The surface this antibody covers is a stretch of strands and adjoining loops, rich in arginine, on a MYM-type domain-containing protein from Haloferacaceae. Every structure and binding effect described here is a prediction, and nothing has been measured.

The target sequence is MPLSEYTGQSPLGNEDATVVRVVPHRLWQPGQTRTEACTNCGEELVLSEEHLLVVLEERGTRTRRYFSEESCIRAWLGEEKQD

The starting heavy and light variable domains are VH: QVQLPESGPRLVKPSETLSLTCSVSGESINSNNDEWTWIRQHPGKGLEWIGNIDYTGITYYSPSLKTRLTISIDTSKNQFYLRLNSATAADTAVYYCAREREYVTESHPSILIIDVWGQGTTVTVSS VL: DIVMTQSPLSLPVTPGEPASISCRSSQSVVNRDGVTLLDWYLQKPGQSPQLLIYLVSNRFSGVPDRFSGSGSGTYFTLKISRVEAEDVGVYYCMQGLRIPYTFGQGTKVEIK

Co-folded model of the target and the binder:
Amino acid sequence: MPLSEYTGQSPLGNEDATVVRVVPHRLWQPGQTRTEACTNCGEELVLSEEHLLVVLEERGTRTRRYFSEESCIRAWLGEEKQD
Amino acid sequence: QVQLPESGPRLVKPSETLSLTCSVSGESINSNNDEWTWIRQHPGKGLEWIGNIDYTGITYYSPSLKTRLTISIDTSKNQFYLRLNSATAADTAVYYCAREREYVTESHPSILIIDVWGQGTTVTVSS
Amino acid sequence: DIVMTQSPLSLPVTPGEPASISCRSSQSVVNRDGVTLLDWYLQKPGQSPQLLIYLVSNRFSGVPDRFSGSGSGTYFTLKISRVEAEDVGVYYCMQGLRIPYTFGQGTKVEIK
Repeated sequence: MPLSEYTGQSPLGNEDATVVRVVPHRLWQPGQTRTEACTNCGEELVLSEEHLLVVLEERGTRTRRYFSEESCIRAWLGEEKQD
Repeated sequence: QVQLPESGPRLVKPSETLSLTCSVSGESINSNNDEWTWIRQHPGKGLEWIGNIDYTGITYYSPSLKTRLTISIDTSKNQFYLRLNSATAADTAVYYCAREREYVTESHPSILIIDVWGQGTTVTVSS
Repeated sequence: DIVMTQSPLSLPVTPGEPASISCRSSQSVVNRDGVTLLDWYLQKPGQSPQLLIYLVSNRFSGVPDRFSGSGSGTYFTLKISRVEAEDVGVYYCMQGLRIPYTFGQGTKVEIK
């Protein structure tokens, strides 16, 4: 499933937010490298290593969320269950 | 050292389309950490954010301009563009391109900050 | 739109003296994660704007430590501990929370 097919969907339980971008992502900054939890499963992500970025829009506000893999995005959107 | 020179016609007649190019140098426009932004400054007045575009072509537009506004990107040329249809005297301004770059905060998810501006180009809309 | 209101709009200063600029937003500029999206720009005479302070209080690379930012909620302050001749120009606050992003009217700082 192309990552662009998630655009226009809303997270489970938040109909006011809309996915506007889904891309492979990494972020490297000297002195500010950090880990974040996957939004769906809580797996620790090293942001300087490749992961998935979802950008949401809600009433003109943009929010960025990180995911370990595409199946986590689908579960978070309510499209399929995690095993 | 990234630079963002703006170019295009300096005089535009009313009802015509205002078209500008931003030529990004010193880095690739094909970056998932950046969004590419247009901002204008009206004569003797403050700054107005127009809109932005990411490398995949996804745009955000100021609601007041969105019906006349198109922002586009060509990653092979390392350029992004502004088109503003049906120009009026109210569109007379200095137009800047800018970079919105992702920054990681110590305790929060990353955010985008406008951190680099072009030198600006004056566009006059007049008969 | 979130309206950003600066005070004063004109600020003549004596070199070596402190300066203070306030910025008030018409509504909160804090996102769901608790980040306050308030930045400060300086436009020196004949130049384009340059980033000075981001996220209320963080100095951008190369910005002297005589510049400091503070504030919370809807009220923010930029301070210059000792104004130098190179600090003249127009200072703008900006909110980056909600599109359209909006700027204050500008505060012109000049040497008297």

Numbering runs sequentially along each chain, without an antibody scheme. Each mutant is compared with the parent sequence, meaning the best design so far.

Heavy N32, in CDR-H1, hydrogen-bonds to the backbone of target P24 and rests on H25, while heavy V104, in CDR-H3, lies against target L27 and R34. Is heavy N32S/V104A favourable or unfavourable for binding? The prediction is favourable, and this becomes the parent sequence. The serine stays on target H25 and gains a backbone hydrogen bond to R64; the alanine keeps R34. Smaller side chains may let the loops settle, though neither change can be credited alone.

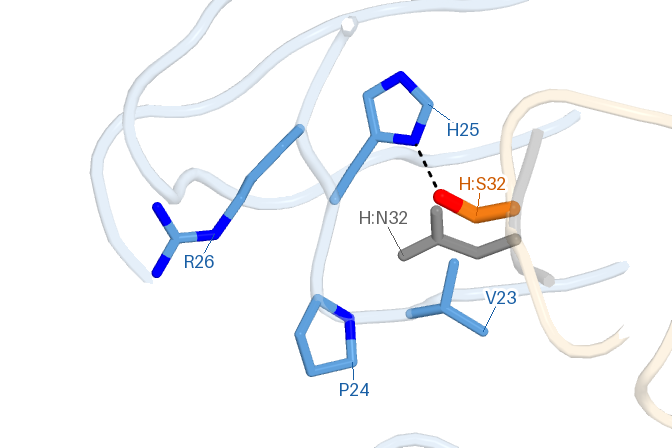
Heavy N32S beside target P24 and H25, with the old side chain gray, the new one orange and target residues blue. Each close-up shows one of several predicted models, with close polar atoms joined by dashes; a bond that most other predictions lack is treated as absent in the text.

Heavy S32 now touches target H25 and R64, heavy E35 forms salt bridges with R21 and R62, and light R98, in CDR-L3, meets R59 and G60. Would heavy S32K/E35D with light R98Y impair recognition? Yes, predicted recognition is badly impaired. The antibody adopts another pose, with the lysine at target E36, the aspartate at Q29 and R34, and the tyrosine without a steady partner. The shorter acid may fail to reach its original arginines.

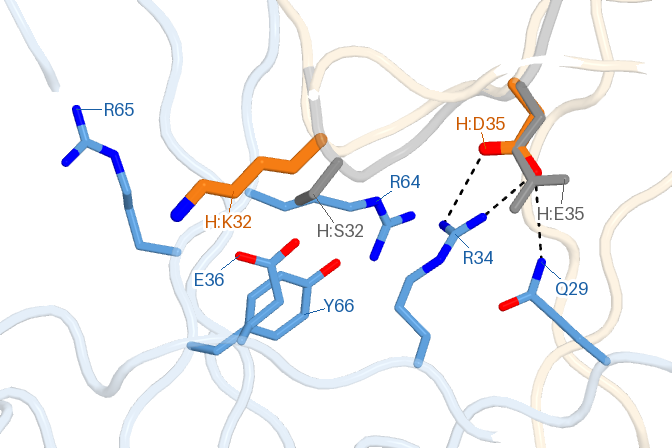
Heavy S32K/E35D near target Q29, R34, E36 and Y66, with the old binder laid onto the new pose.

Heavy S110, in CDR-H3, hydrogen-bonds to target Y66, and light R98 bonds to the backbone of R59, close to its positive charge. Does heavy S110A with light R98E impair binding? No, modelled binding is left intact, and the parent sequence stays. Both new residues only graze the target. The lost hydrogen bonds may be dispensable, or offset by relief of charge repulsion.

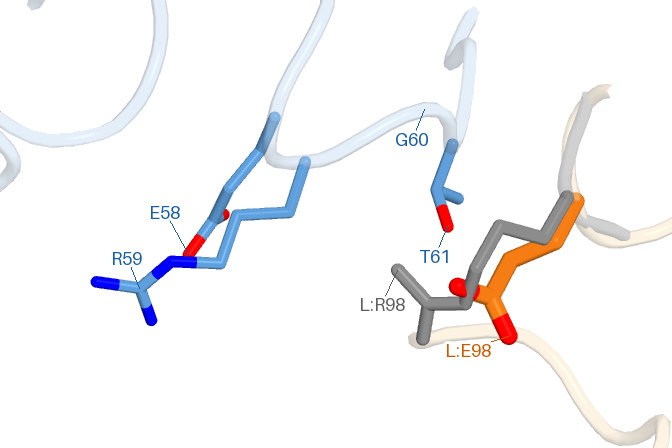
Light R98E beside target R59, G60 and T61.

Heavy Y55, in CDR-H2, rests on target V23, and light L97, in CDR-L3, on T61. Does heavy Y55I with light L97T make the antibody stickier? No, it is predicted to be far less sticky. The isoleucine finds no lasting contact, and the threonine only brushes target G60, T61 and R62. These smaller side chains probably leave gaps.

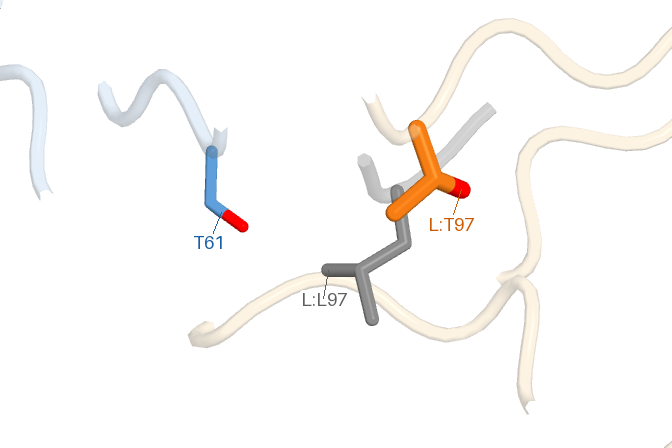
Light L97T beside target T61.

Heavy E35 pairs with target R21 and R62, and heavy Y60, in CDR-H2, lies against R62. Is heavy E35T/Y60L a poorer binder than the parent sequence? Yes, far poorer by prediction. Neither replacement holds a steady contact. Arginine suits both an acidic partner and an aromatic face, and this mutant removes both.

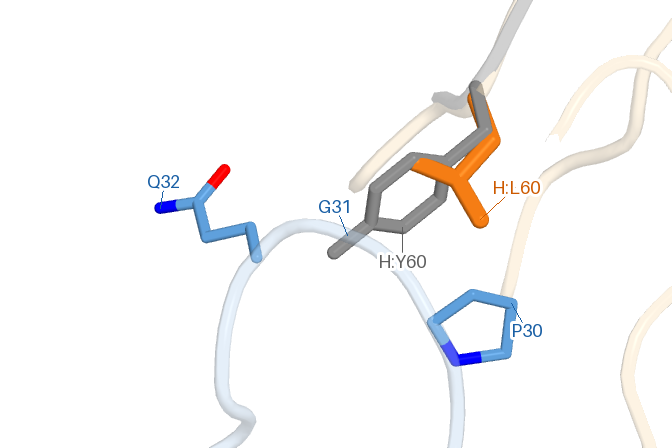
Heavy Y60L with target P30, G31 and Q32, the old binder laid onto the new pose.

Heavy S32 touches target H25 and R64, and heavy S110 bonds to Y66. Should heavy S32G/S110D enhance or reduce affinity? It is expected to reduce it sharply. No reliable pose emerges, so explanations are tentative: glycine may loosen CDR-H1, and aspartate may sit badly near target E36.

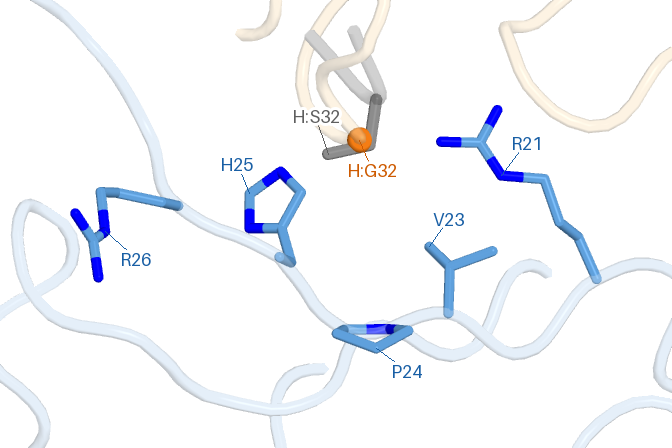
Heavy S32G near target P24, H25 and R26.

Heavy N33, in CDR-H1, hydrogen-bonds to the backbone of target R26. Is heavy N33Y/S110W, which also replaces the serine bonded to target Y66, favourable or unfavourable? It is computed to be strongly unfavourable, and the antibody cannot be placed with confidence. Large rings may not fit where small polar groups sat.

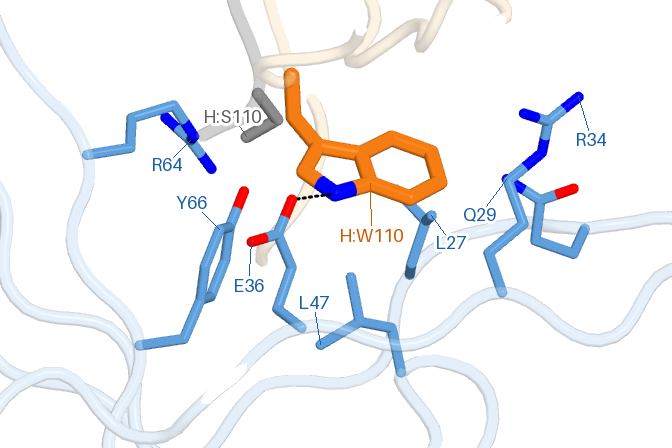
Heavy S110W among target L27, E36, L47 and Y66.

Heavy T56, in CDR-H2, only skims target R21 and V23, while heavy S32 rests on H25. Would heavy S32K/T56P impair recognition? Yes, severely, according to the prediction. The lysine leaves target H25 and makes a backbone hydrogen bond to R21, the proline hardly touches, and heavy E102 loses its bond to target Y66. Positive charge near arginines could be responsible, as could proline distorting the loop.

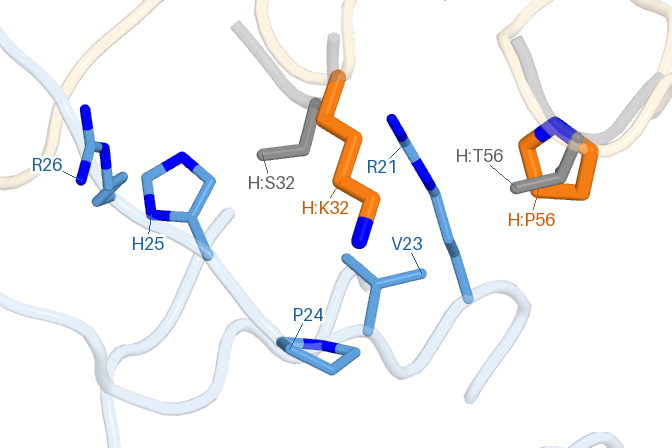
Heavy S32K/T56P near target R21, V23 and H25.

In CDR-H3, heavy T105 grazes target R34 and heavy L112 leans on R64. Does heavy T105I/L112M impair binding? No, predicted binding holds level, and the parent sequence is kept. The isoleucine remains peripheral and the methionine still leans on target R64, apparently doing the leucine's job.

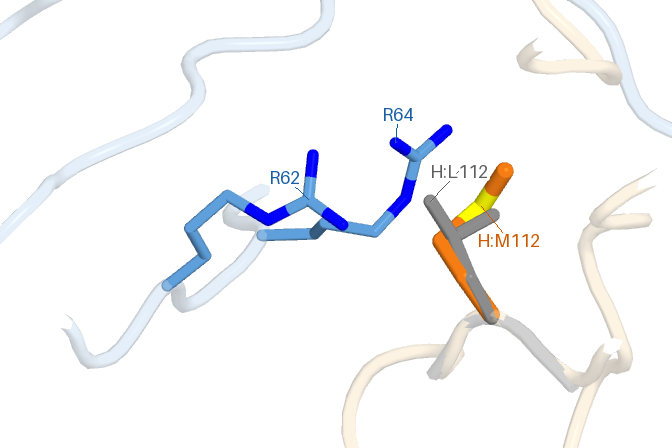
Heavy L112M beside target R62 and R64.

Heavy Y103, in CDR-H3, brushes target Q29, heavy S110 bonds to Y66, and light R32, in CDR-L1, forms a salt bridge with E58. Does heavy Y103I/S110P with light R32I make the antibody stickier? Yes, it is modelled as stickier, and all three changes carry forward. The proline nestles against target E36, L47 and Y66, while both isoleucines make only glancing contact. A compact ring that stiffens the loop and covers nonpolar surface plausibly outweighs the lost polar bonds, though it is not tested alone.

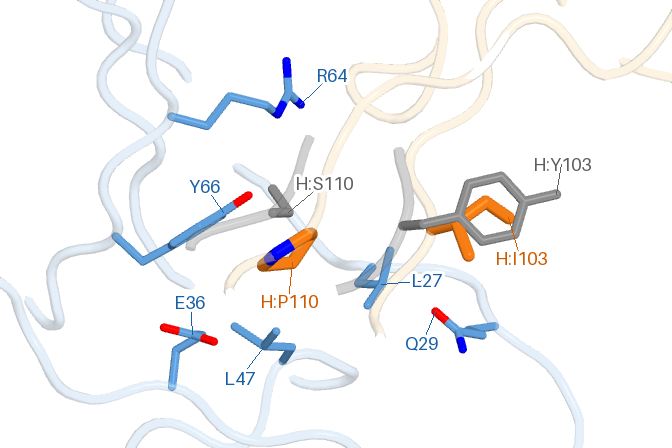
Heavy Y103I/S110P near target Q29, E36, L47 and Y66.

Heavy I103 and T105 just reach target Q29 and R34, respectively. Is heavy I103F/T105V a poorer binder? No, it is predicted to be equivalent, so the parent sequence stands. Both replacements remain at the fringe, where they seem to have little to grip.

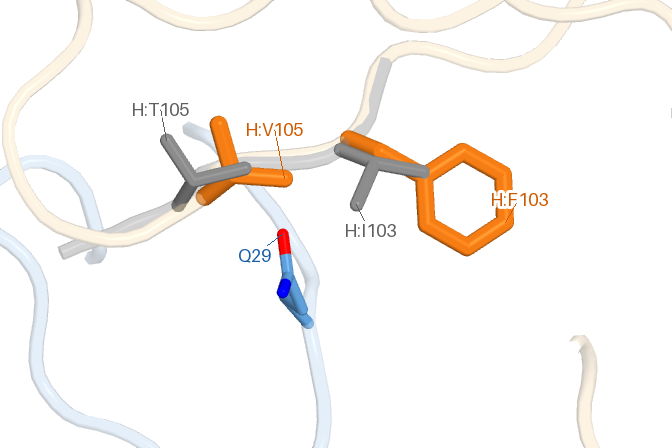
Heavy I103F/T105V with target Q29.

Heavy E102, in CDR-H3, hydrogen-bonds to target H25 and Y66, lies against L27 and forms a salt bridge with R64, which heavy L112 now scarcely touches. Will heavy E102T/L112F enhance or reduce affinity? A large reduction is expected, with no trustworthy pose. Threonine lacks the reach and charge to maintain that network, although the phenylalanine may also crowd the site.

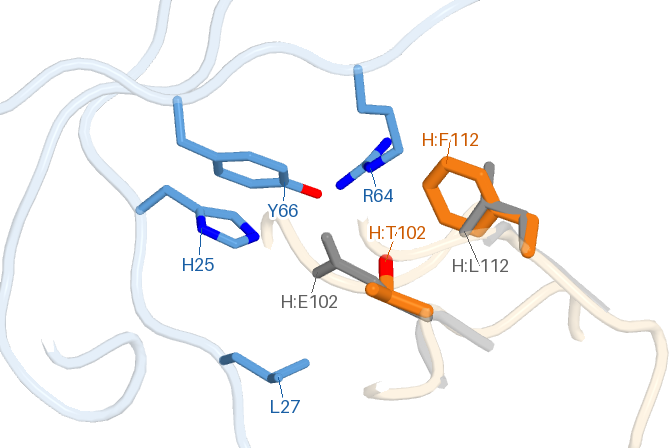
Heavy E102T/L112F laid onto the earlier pose, near target H25, L27, R64 and Y66.

Heavy I58, in CDR-H2, sits against target V20 and R21, and heavy H108, in CDR-H3, skims E36. Is heavy I58T/H108N favourable or unfavourable? It is predicted to be favourable and becomes the parent sequence. The threonine barely reaches target V20, but the asparagine and heavy E106 gain backbone hydrogen bonds to R34, and heavy A104 gains one to Q32. A better-seated CDR-H3 may explain the gain.

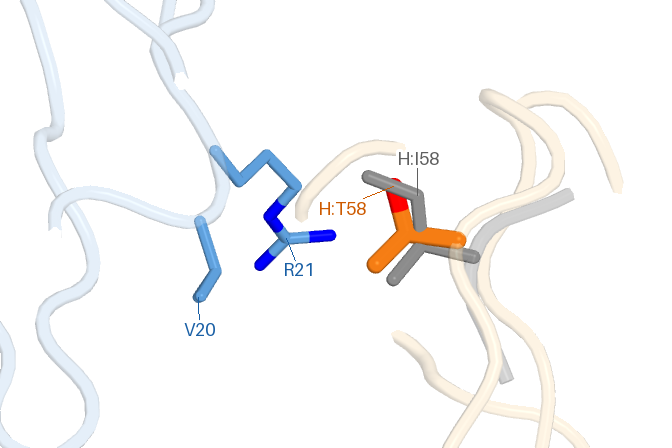
Heavy I58T beside target V20 and R21.

Heavy D54, in CDR-H2, forms a salt bridge with target R21, as heavy E102 does with R64. Would heavy D54M/E102I impair recognition? Yes, computed recognition falls steeply, and no dependable pose remains. Nonpolar side chains cannot balance the arginines' charge, which is the likely cause.

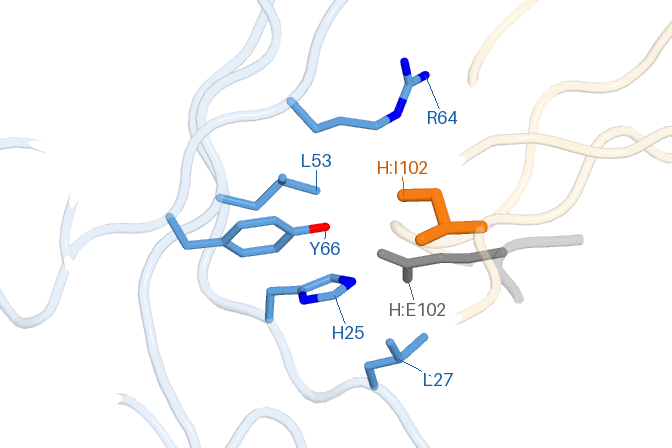
Heavy E102I near target H25, L27, R64 and Y66.

Heavy P110 rests on target L47 and Y66, and light R98 contacts R59, G60 and T61. Does heavy P110K with light R98K impair binding? Yes, predicted binding is impaired. The heavy lysine gains a salt bridge with target E36, but heavy A104 and N108 lose their backbone bonds to Q32 and R34, and the light lysine barely engages. The new charge pair seems not to repay the disturbed loop.

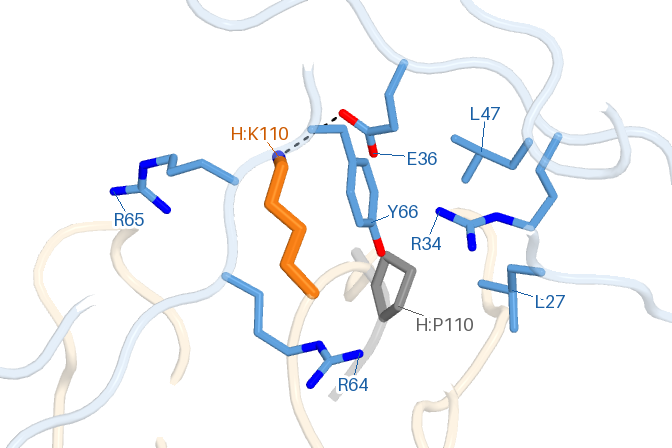
Heavy P110K among target E36, L47, R64 and Y66.

With heavy D54 paired to target R21 and heavy P110 on L47 and Y66, does heavy D54S/P110D make the antibody stickier? No, it is predicted to be much less sticky, with no convincing pose. Serine cannot keep the salt bridge, and aspartate probably suits neither the nonpolar patch nor nearby target E36.

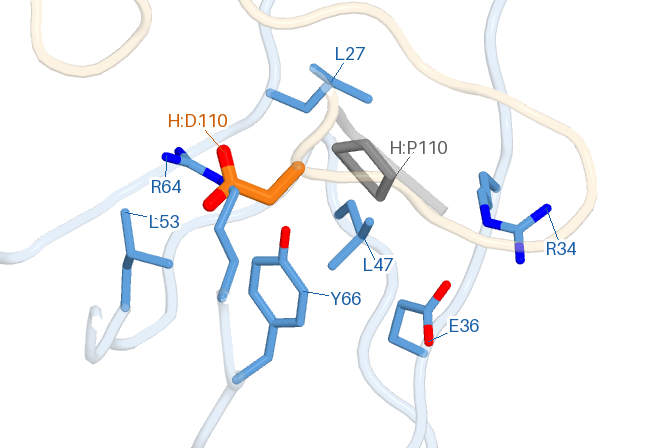
Heavy P110D laid onto the earlier pose, near target E36, L47 and Y66.

Heavy S32 touches target H25, and light L97 touches T61. Is heavy S32M with light L97W a poorer binder? No, it is modelled as a better one and becomes the parent sequence. The methionine spans target H25 and R26, and the tryptophan rests on T61. Heavy P110 also reaches target L27, while heavy E35 loses its salt bridge with R62. Broader packing by uncharged side chains is a plausible reason.

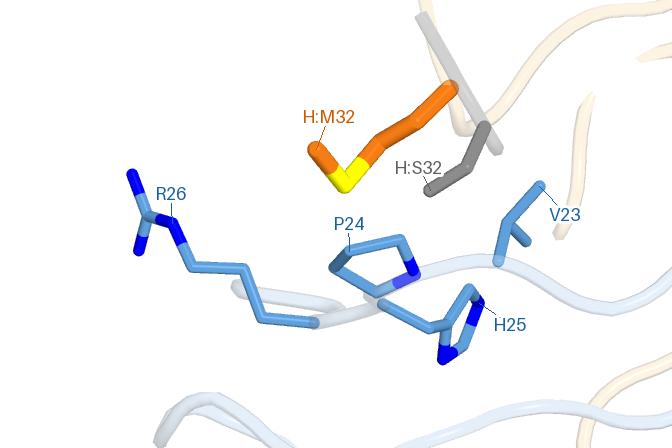
Heavy S32M beside target H25 and R26.

Heavy Y60 now lies against target E57 and R62 and hydrogen-bonds to the backbone of G60 and T61, while heavy T105 makes a backbone bond to R34. Is heavy Y60L/T105Y likely to enhance or reduce affinity? It is expected to reduce it greatly, leaving the pose uncertain. Leucine offers neither ring nor hydroxyl, and both mutants containing it fare badly, though the new tyrosine may contribute here.

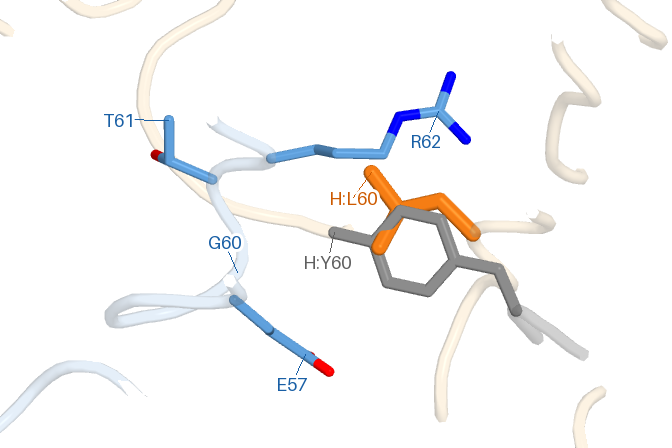
Heavy Y60L near target E57, G60, T61 and R62.

The best design therefore carries heavy N32M/I58T/Y103I/V104A/H108N/S110P and light R32I/L97W. It is predicted to bind far better than the start, with a confidently modelled interface.

Its sequence is VH: QVQLPESGPRLVKPSETLSLTCSVSGESINSMNDEWTWIRQHPGKGLEWIGNIDYTGTTYYSPSLKTRLTISIDTSKNQFYLRLNSATAADTAVYYCAREREIATESNPPILIIDVWGQGTTVTVSS VL: DIVMTQSPLSLPVTPGEPASISCRSSQSVVNIDGVTLLDWYLQKPGQSPQLLIYLVSNRFSGVPDRFSGSGSGTYFTLKISRVEAEDVGVYYCMQGWRIPYTFGQGTKVEIK

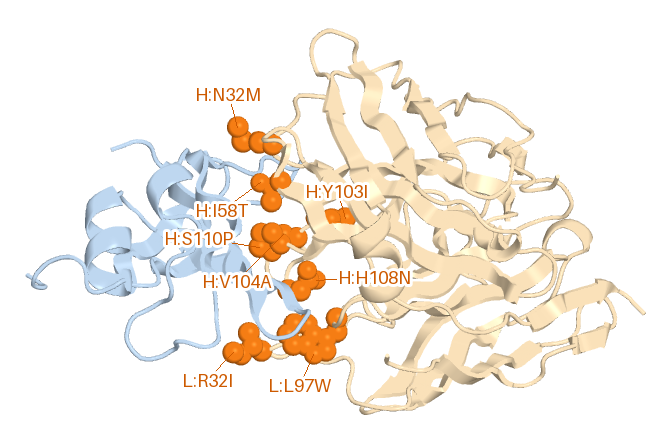
The final complex, with the target pale blue, the binder pale orange and side chains that differ from the start as orange spheres.

Since changes always come in groups, individual preferences are inferences. The predictions favour acids facing the target's arginines: heavy E35 and D54 at R21, and heavy E102 at R64. Light D33 also pairs with target R65, but is never varied. They favour tyrosine at heavy 60 against target R62, proline at heavy 110 on L27, L47 and Y66, methionine at heavy 32 over H25 and R26, and a large nonpolar residue at light 97 on T61. CDR-H3 does well when its backbone can bond to target Q29, Q32 and R34, while heavy 103 accepts varied side chains.

The predictions argue against removing or shortening those heavy-chain acids, replacing heavy Y55 or Y60 with aliphatic residues, putting lysine or glycine at heavy 32, and placing a charge or a bulky ring at heavy 110.